Student: The target is an alpha/beta hydrolase from Paenibacillus, and the binder is a nanobody. Every verdict on binding here rests on a computed interface score, and the structures are modelled too, so nothing has been measured.
Target, numbered from 1 along the chain: MVSMSSRMVEIADFPSVNLGNTRSLYVYLPPSYHVNTEKRYAVLYMHDGQHVFSADVTGESWEMHETADRLVSEGRMEEIIIVGIATVPHQRLNEYFHDNPRMHEVTDPPFAGEQYEAFIIEEVMPYMNATFRTLQGPEHTAMMGSSAGGIVTYNIGFRRPEIFGSPFS
Starting nanobody, also numbered straight through from 1: QVQLVESGGGLVQAGDSLRLSCAASGRTSTLRVMGWFRQAPGKERERVASILLVIGLRDYADSVKGRFTISRDNAKRTLYLQMNTLKPEDTAVYYCAARDASGKIYWGQGTQVTVSS

This is the structural model for those sequences.
């Protein structure tokens, strides 16, 4: 019997030309990935990746790999690749907000949301598509986040529907 | 503009099954989430099931878990609701809904499901 288990991969010190910094990417590979070598997978990009795949001291973290395994086993989610994009210390809010007049009322510049968007689209996604068996195109690519991560998700999704879209084409 | 057209409703006996369909047309490439809602007479419209279209993440109201299954056929731009072990309490008008990238919500006209005891 061939064992089917998911795997977690950390890509440490992933560089960014658009942002001038480095960060970890955390990759969840679904149970069939290493068994069904011809299958390709839709991809979910998640913000705050450092918290998605690890427990904090209380054990109450997201544990996305365990949640993904459970949802797949229950038939509530398809097998997908999940990419957690870690934050860089002290840069989260600036990277998660696009520049606009209303943000100057909330926090001081610089706002790097456009550069963070470019980092994902021009640097992270091409690396993932070259390295792993992904399905490409807007019909296979999603983004998710919470709080400020939800704001950047909404802004990028609205601005780039040709990247993050719908399987109805 | 997106248009949603439901079909498959009708009158059935308790314990029977029905499958609802929702055909989407228009600018469907912008749709992110779809779902089924229902409204019984004198009650507020309630969510029955939803699906995030790209990753297939499904969620169900507690009252239908284990009995109803949401699915879609991407090539046909069609959403389905398989309703098994129907109960009189499932009697309602069922609406298909979709949400696009801008947050706009589109509604179908609804299809009546009546479950007699």
């Amino acid at each position: 019997m061939v064992s089917m288990s998911s795997r977690m991969v950390e890509i440490a010190d992933f560089p960014s030309v658009n942002l001038g910094n480095t960060r970890s990417l955390y990759v969840y590979l679904p149970p069939s990935y290493h068994v069904n070598t011809e299958k390709r997978y839709a991809v979910l990009y998640m913000h705050d990746g450092q918290h998605v795949f690890s427990a904090d001291v209380t054990g109450e973290s997201w544990e996305m790999h365990e949640t993904a395994d459970r949802l797949v086993s229950e038939g509530r989610m398809e097998e997908i690749i999940i990419v957690g994009i870690a934050t860089v210390p002290h840069q989260r809010l600036n990277e998660y907000f696009h520049d606009n007049p209303r943000m100057h009322e909330v926090t001081d510049p610089p706002f790097a949301g456009e550069q963070y968007e470019a980092f994902i689209i021009e640097e992270v996604m091409p690396y993932m598509n070259a390295t792993f068996r992904t399905l490409q195109g807007p019909e296979h690519t999603a983004m998710m986040g919470s709080s400020a991560g939800g704001i950047v998700t909404y802004n990028i999704g609205f601005r780039r529907p040709e990247i993050f879209g719908s399987p109805f084409s | 503009q997106v248009q949603l057209v439901e079909s498959g409703g009708g009158l059935v006996q308790a314990g029977d099954s029905l499958r609802l369909s929702c055909a989407a047309s228009g600018r469907t490439s912008t749709l992110r989430v779809m779902g089924w809602f229902r409204q019984a007479p004198g009650k507020e419209r309630e969510r029955v099931a939803s699906i995030l279209l790209v990753i297939g993440l499904r969620d169900y109201a507690d009252s239908v878990k284990g009995r109803f299954t949401i699915s879609r056929d991407n090539a046909k731009r069609t959403l389905y609701l398989q309703m098994n072990t129907l109960k009189p309490e499932d009697t309602a008008v069922y609406y298909c809904a979709a949400r696009d990238a801008s947050g706009k919500i589109y509604w179908g006209q609804g299809t009546q499901v009546t479950v007699s005891s």
The first mutant carries two substitutions, I to L at position 55 in CDR2 and S to V at position 102 in CDR3. What do the old residues touch, and how does it fare?

Tutor: In the starting design, I55 lies against the target's L44 and I80 and pairs backbone to backbone with its E78. S102 rests on the target's F158. The double mutant underperforms in silico by a wide margin, so the starting design remains the template, meaning the best design so far. The model finds no dependable pose for the mutant, so there are no new contacts to read. Both substitutions keep or add greasy character, so lost greasiness is not the explanation, and the pair cannot be split into separate effects.

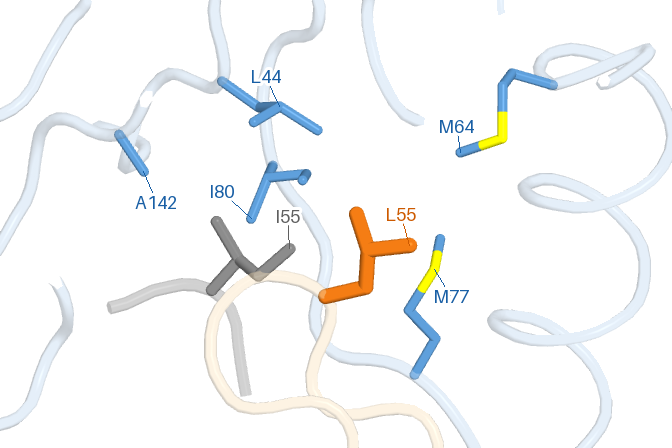
Close-up of I55L with target residues L44, M64, M77, I80 and A142; the old side chain is gray, the new one orange and the target blue. In every panel, a dashed line is a polar contact in that particular model; a bond that most other predictions lack is treated as absent in the text.

Student: Next is R to E at position 99, in CDR3. Does R99 do anything at the interface?

Tutor: Nothing lasting: it has no steady contact with the target. The mutant outperforms the template in silico, a plain gain, and E99 is carried forward. Yet E99 has no steady contact in this model either. The substitution swaps a positive charge for a negative one, but the contacts don't show why that should help.

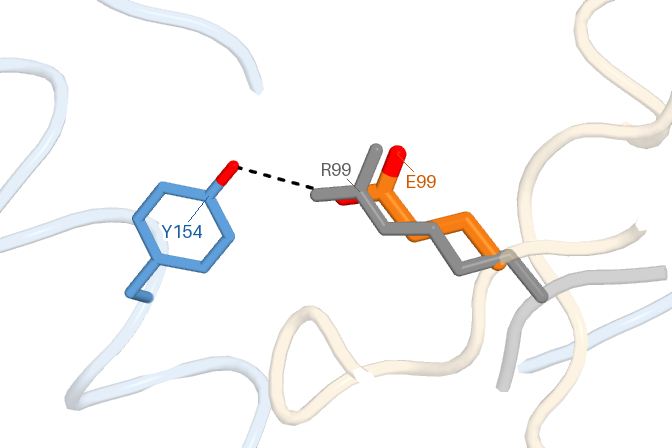
Close-up of R99E beside the target's Y154.

Student: On that template, what about L to W at position 53, in CDR2?

Tutor: L53 sits against P167 and F168, in a loop of the target. With W there, the mutant underperforms in silico, and badly; L53 stays. The predicted complex no longer settles into a trustworthy arrangement. W is greasy too, so its bulk is the likelier problem: the space by P167 and F168 may not admit so large a ring system.

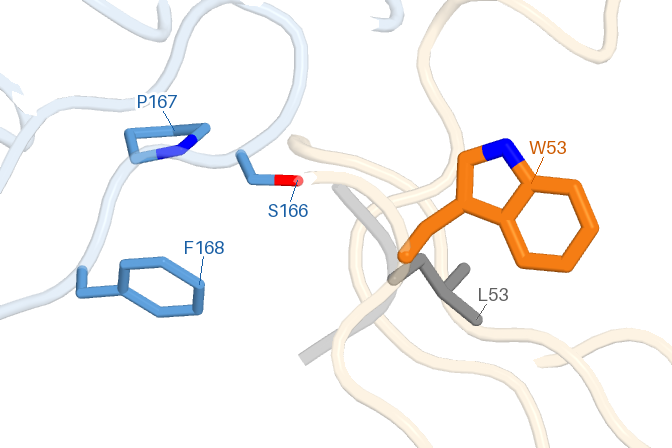
Close-up of L53W with target residues S166, P167 and F168.

Student: Now a pair: R to Q at position 58, at the end of CDR2, and D to S at position 100, in CDR3.

Tutor: R58 lies along the target's R76 and bonds to it through its own backbone. D100 has no steady partner. This mutant plainly outperforms the template in silico, and both substitutions are carried forward. Q58 keeps the backbone pairing and the packing with R76, and its side chain adds a hydrogen bond to the backbone of the target's G75. S100 still touches nothing steadily. Elsewhere, A24 loses its contact with F168 and I55 its contact with L44. One plausible reason is charge: Q58 no longer sets a positive side chain beside the positive R76. Since the two changes came together, though, neither can claim the gain.

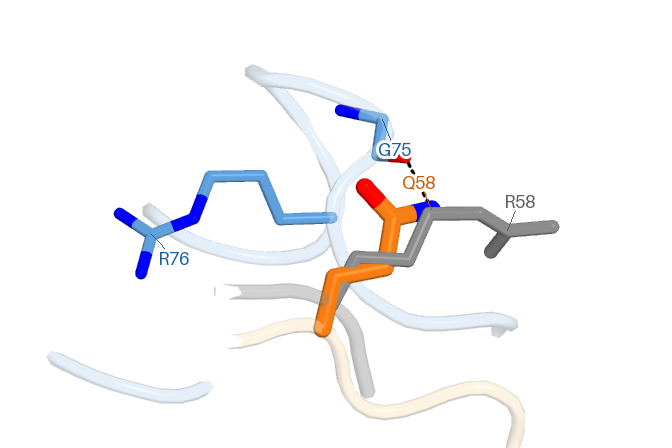
Close-up of R58Q with target residues G75 and R76.

Student: Then L to I at position 57, also in CDR2. The two side chains are the same size, so does the swap matter?

Tutor: L57 packs on the target's M77. Despite the similarity, the mutant falls far behind: it underperforms the template in silico, and L57 is kept. No reliable pose comes out, so the replacement's contacts can't be described. I is as greasy as L but branches closer to the backbone, so the shape of the side chain may matter here.

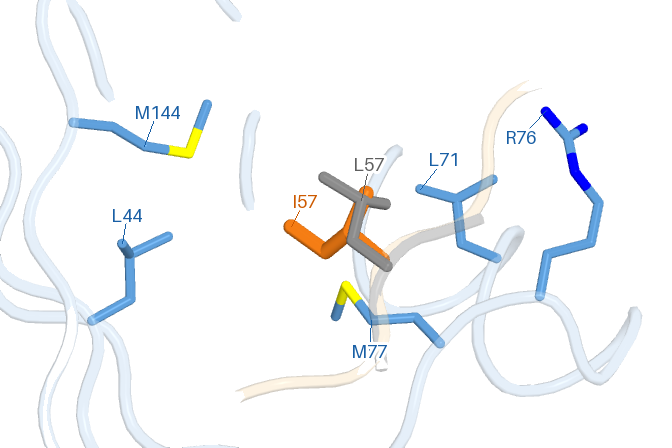
Close-up of L57I with target residues L44, L71, R76, M77 and M144.

Student: And L to V at the same position, 57?

Tutor: The contact at stake is the same one, L57 against M77. V also underperforms in silico by a large margin, and the template is unchanged. Again the model cannot place the binder with confidence. V is smaller than L and, like I, branches close to the backbone, which fits the idea that M77 is best met by L's particular shape.

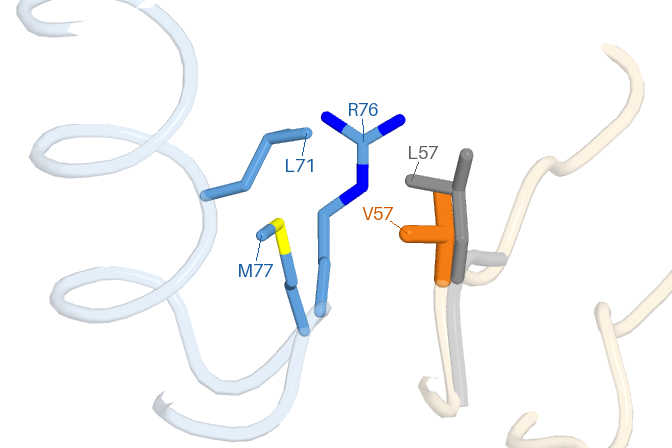
Close-up of L57V with target residues L71, R76 and M77.

Student: Back to CDR3, with A to Q at position 101. What is A101 doing?

Tutor: Very little: it only grazes G157, F158 and P161 of the target. The Q101 mutant outperforms the template in silico, a plain improvement, and becomes the new template. Q101 packs on G157, F164 and G165, and its side chain hydrogen-bonds to the backbone of G165. In CDR1, S29 now pairs through its backbone with S166 and packs on S169, while the R32 side chain bonds to the backbone of M143. The likely reason is that a longer, polar side chain reaches a partner that A cannot.

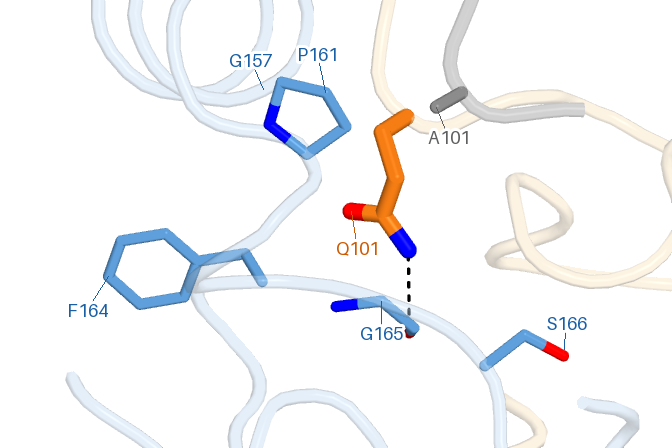
Close-up of A101Q with target residues G157, P161, F164, G165 and S166.

Student: With Q101 in place, try E to F at position 99.

Tutor: In this template E99 does have a partner: it packs on the target's Y154 and hydrogen-bonds to it. The F99 mutant underperforms in silico by a wide margin, so E99 stays. F99 makes no steady contact at all. Some bonds appear nearby, from the Q101 side chain to the backbone of F164 and from the S102 backbone to Y154. Against that, S29 loses its pairing with S166, R72 its contact with F168, and Q101 its packing on F164. A likely factor is that F's side chain cannot form the hydrogen bond that E99 has with Y154.

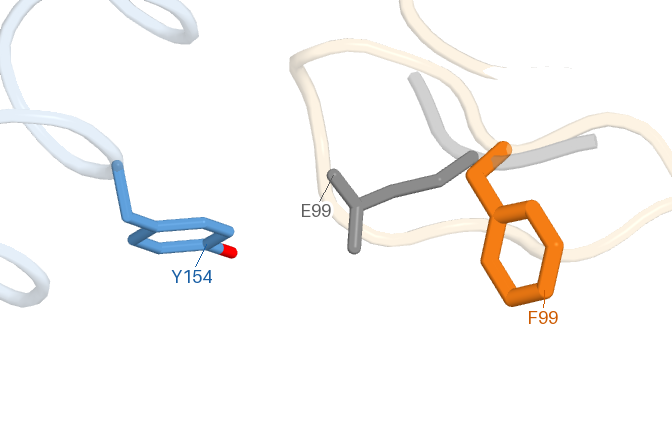
Close-up of E99F beside the target's Y154.

Student: What about V to P at position 54, in the middle of CDR2?

Tutor: V54 packs along a stretch of the target made of E139, H140, T141 and A142. The P54 mutant underperforms the template in silico, again heavily, and V54 is retained. The prediction gives no pose worth reading. P is rigid and restricts the backbone, so it may disturb the loop that holds V54 and its neighbors in place.

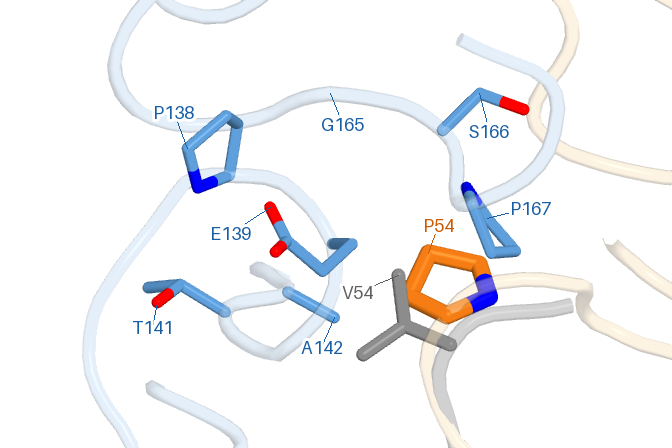
Close-up of V54P with target residues P138, E139, T141, A142, G165, S166 and P167.

Student: Here is another pair in CDR2: I to G at position 55 and L to F at position 57.

Tutor: I55 packs on L44 and I80 and pairs with the backbone of E78; L57 packs on M77. The double mutant underperforms in silico by a long way, and neither substitution is kept. The model cannot settle how the mutant would dock. G55 has no side chain to offer L44 and I80, which probably hurts, but F57 arrived at the same time, so the blame can't be assigned.

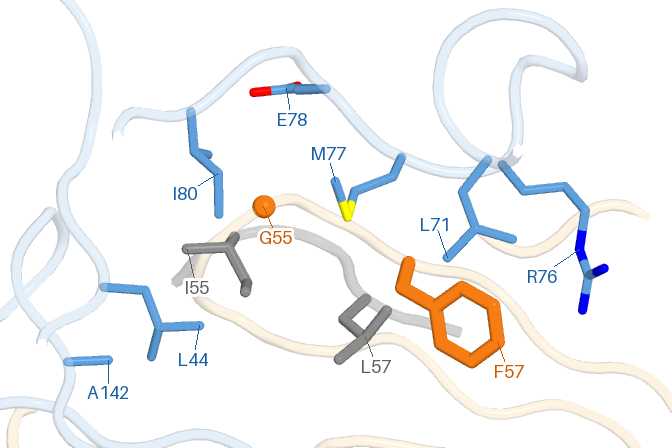
Close-up of L57F and I55G with target residues L44, L71, R76, M77, E78, I80 and A142.

Student: Moving to CDR1, how about L to I at position 31?

Tutor: L31 bonds to the target's S166 through its backbone, with no steady side-chain contact. The mutant performs on a par with the template in silico, so the template stays as it was. I31 keeps the backbone bond and adds packing on F168, while R72 loses its own contact with F168. The backbone bond doesn't depend on which greasy side chain is present, which may be why so little changes.

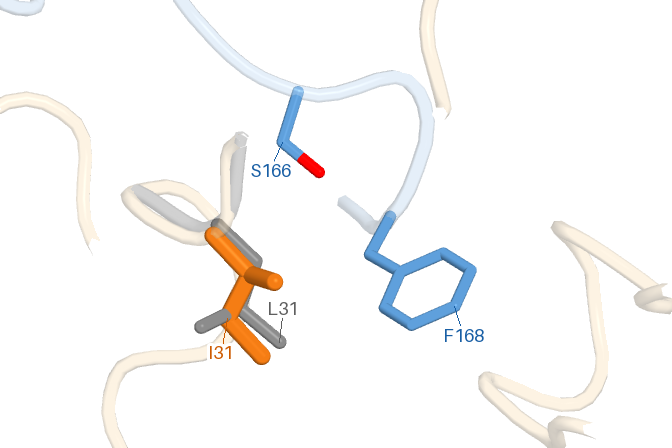
Close-up of L31I with target residues S166 and F168.

Student: Then L to F at position 31, together with I to L at position 55.

Tutor: The old contacts are the backbone bond from L31 to S166, and I55's packing on L44 and I80 with its pairing to E78. This mutant underperforms in silico by a large margin, and the template holds. Oddly, the local contacts survive: F31 keeps its bond and packs on F168, and L55 keeps all of I55's contacts and adds A142. Q101 gains a side-chain bond to the backbone of F164, and S102 a backbone bond to Y154. The losses are S29 on S169, R32 to M143 and R72 on F168. These contacts don't account for so large a drop. L55 has now been in two poor mutants, but never alone.

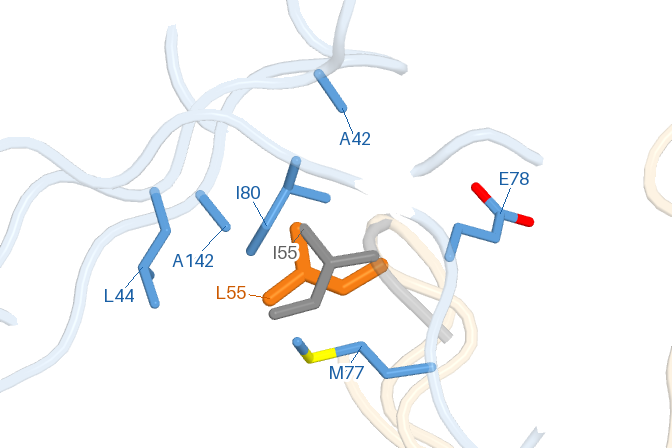
Close-up of I55L with target residues A42, L44, M77, E78, I80 and A142.

Student: What if position 55 goes from I to E, as a single substitution?

Tutor: The same greasy contacts with L44 and I80 are at stake, plus the pairing with E78. The E55 mutant underperforms in silico, far below the template, and I55 stays. The whole pose shifts. E55 keeps the backbone pairing and touches M77 and I80, but no longer L44. T28 loses its contacts with S166 and F168, and S29 its pairing with S166, while S29, R32 and V33 pick up new packing on E139, A142 and F168. The likely reason is that a charged side chain is a poor match for a greasy patch.

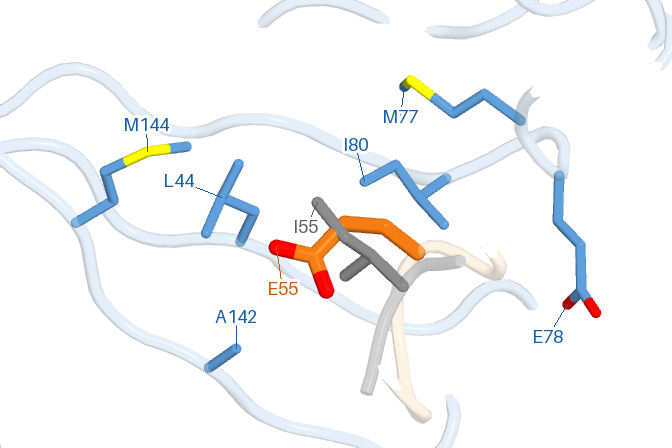
Close-up of I55E with target residues L44, M77, E78, I80, A142 and M144.

Student: Back to position 53, this time L to V.

Tutor: L53 still packs on P167 and F168. V53 underperforms the template in silico, and by a lot, so L53 remains. No confident placement emerges. V is greasy but smaller, and the much larger W failed here too, so this spot seems to be sensitive to size in both directions.

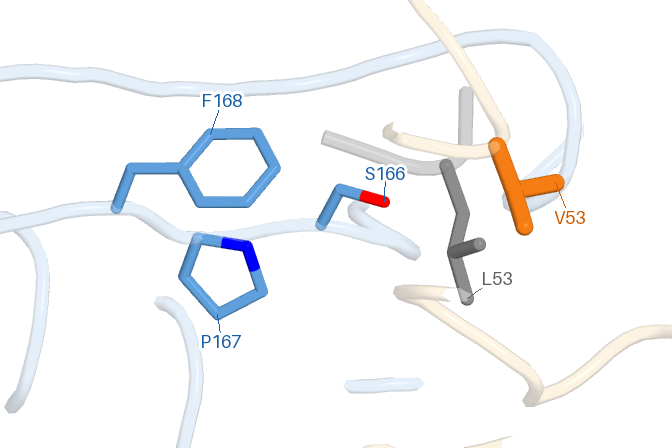
Close-up of L53V with target residues S166, P167 and F168.

Student: And V to L at position 54?

Tutor: V54 packs on E139, H140, T141 and A142. L54 underperforms in silico, once more by a wide margin, and V54 stays. Yet L54 touches plenty: it keeps H140, T141 and A142, gives up E139 and adds A42 and P167. I55 gains M77 and L57 gains L71, while R72 loses F168. More contact doesn't mean a better prediction here. The extra bulk may strain the fit, though the contacts don't prove it.

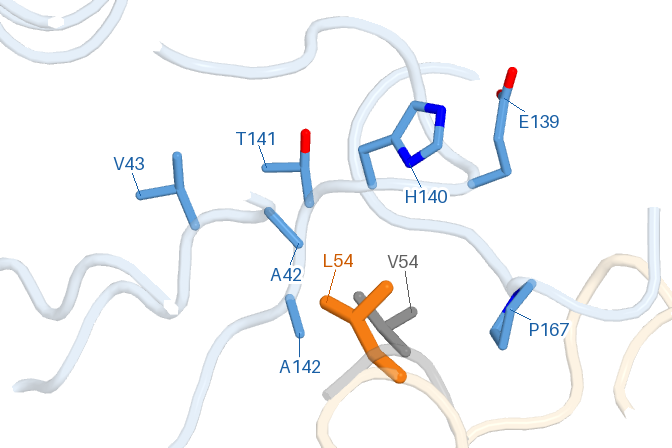
Close-up of V54L with target residues A42, V43, E139, H140, T141, A142 and P167.

Student: So which design comes out on top?

Tutor: The template carrying R58Q, R99E, D100S and A101Q, which far outperforms the starting design in silico.
Best design: QVQLVESGGGLVQAGDSLRLSCAASGRTSTLRVMGWFRQAPGKERERVASILLVIGLQDYADSVKGRFTISRDNAKRTLYLQMNTLKPEDTAVYYCAAESQSGKIYWGQGTQVTVSS

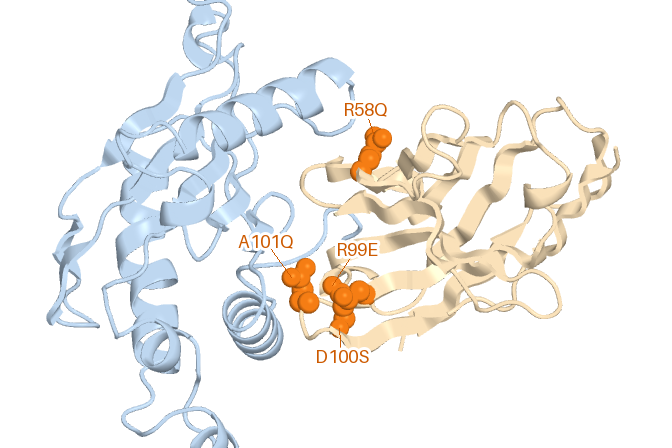
The whole final complex, with the target pale blue, the binder pale orange and the side chains that differ from the start as orange spheres.

Student: What does this target want from a binder?

Tutor: The predictions favor a greasy CDR2 of exact shape. L53 meets P167 and F168, V54 meets the stretch from E139 to A142, I55 meets L44 and I80, and L57 meets M77. Every substitution tried at these four positions, alone or in a pair, lost heavily, even swaps of one greasy residue for another. So avoid resizing them, and avoid a charge at 55. The evidence on L at 55 and F at 57 comes only from pairs.

Around that core, polar side chains suit the edges. Q101 reaches the backbone of G165, E99 bonds to Y154, and Q58 bonds to the backbone of G75, though Q58's benefit was never separated from that of S100. F at 99 is best avoided. In CDR1, the backbones of T28, S29 and L31 all bond to S166. Position 31 accepts I as readily as L, while F was tried only alongside another change. R72, which forms a salt bridge with E78, and N74 and R77, which pack on F168, were never varied, so keeping them is the cautious choice. Whether any of these designs really binds is still unknown.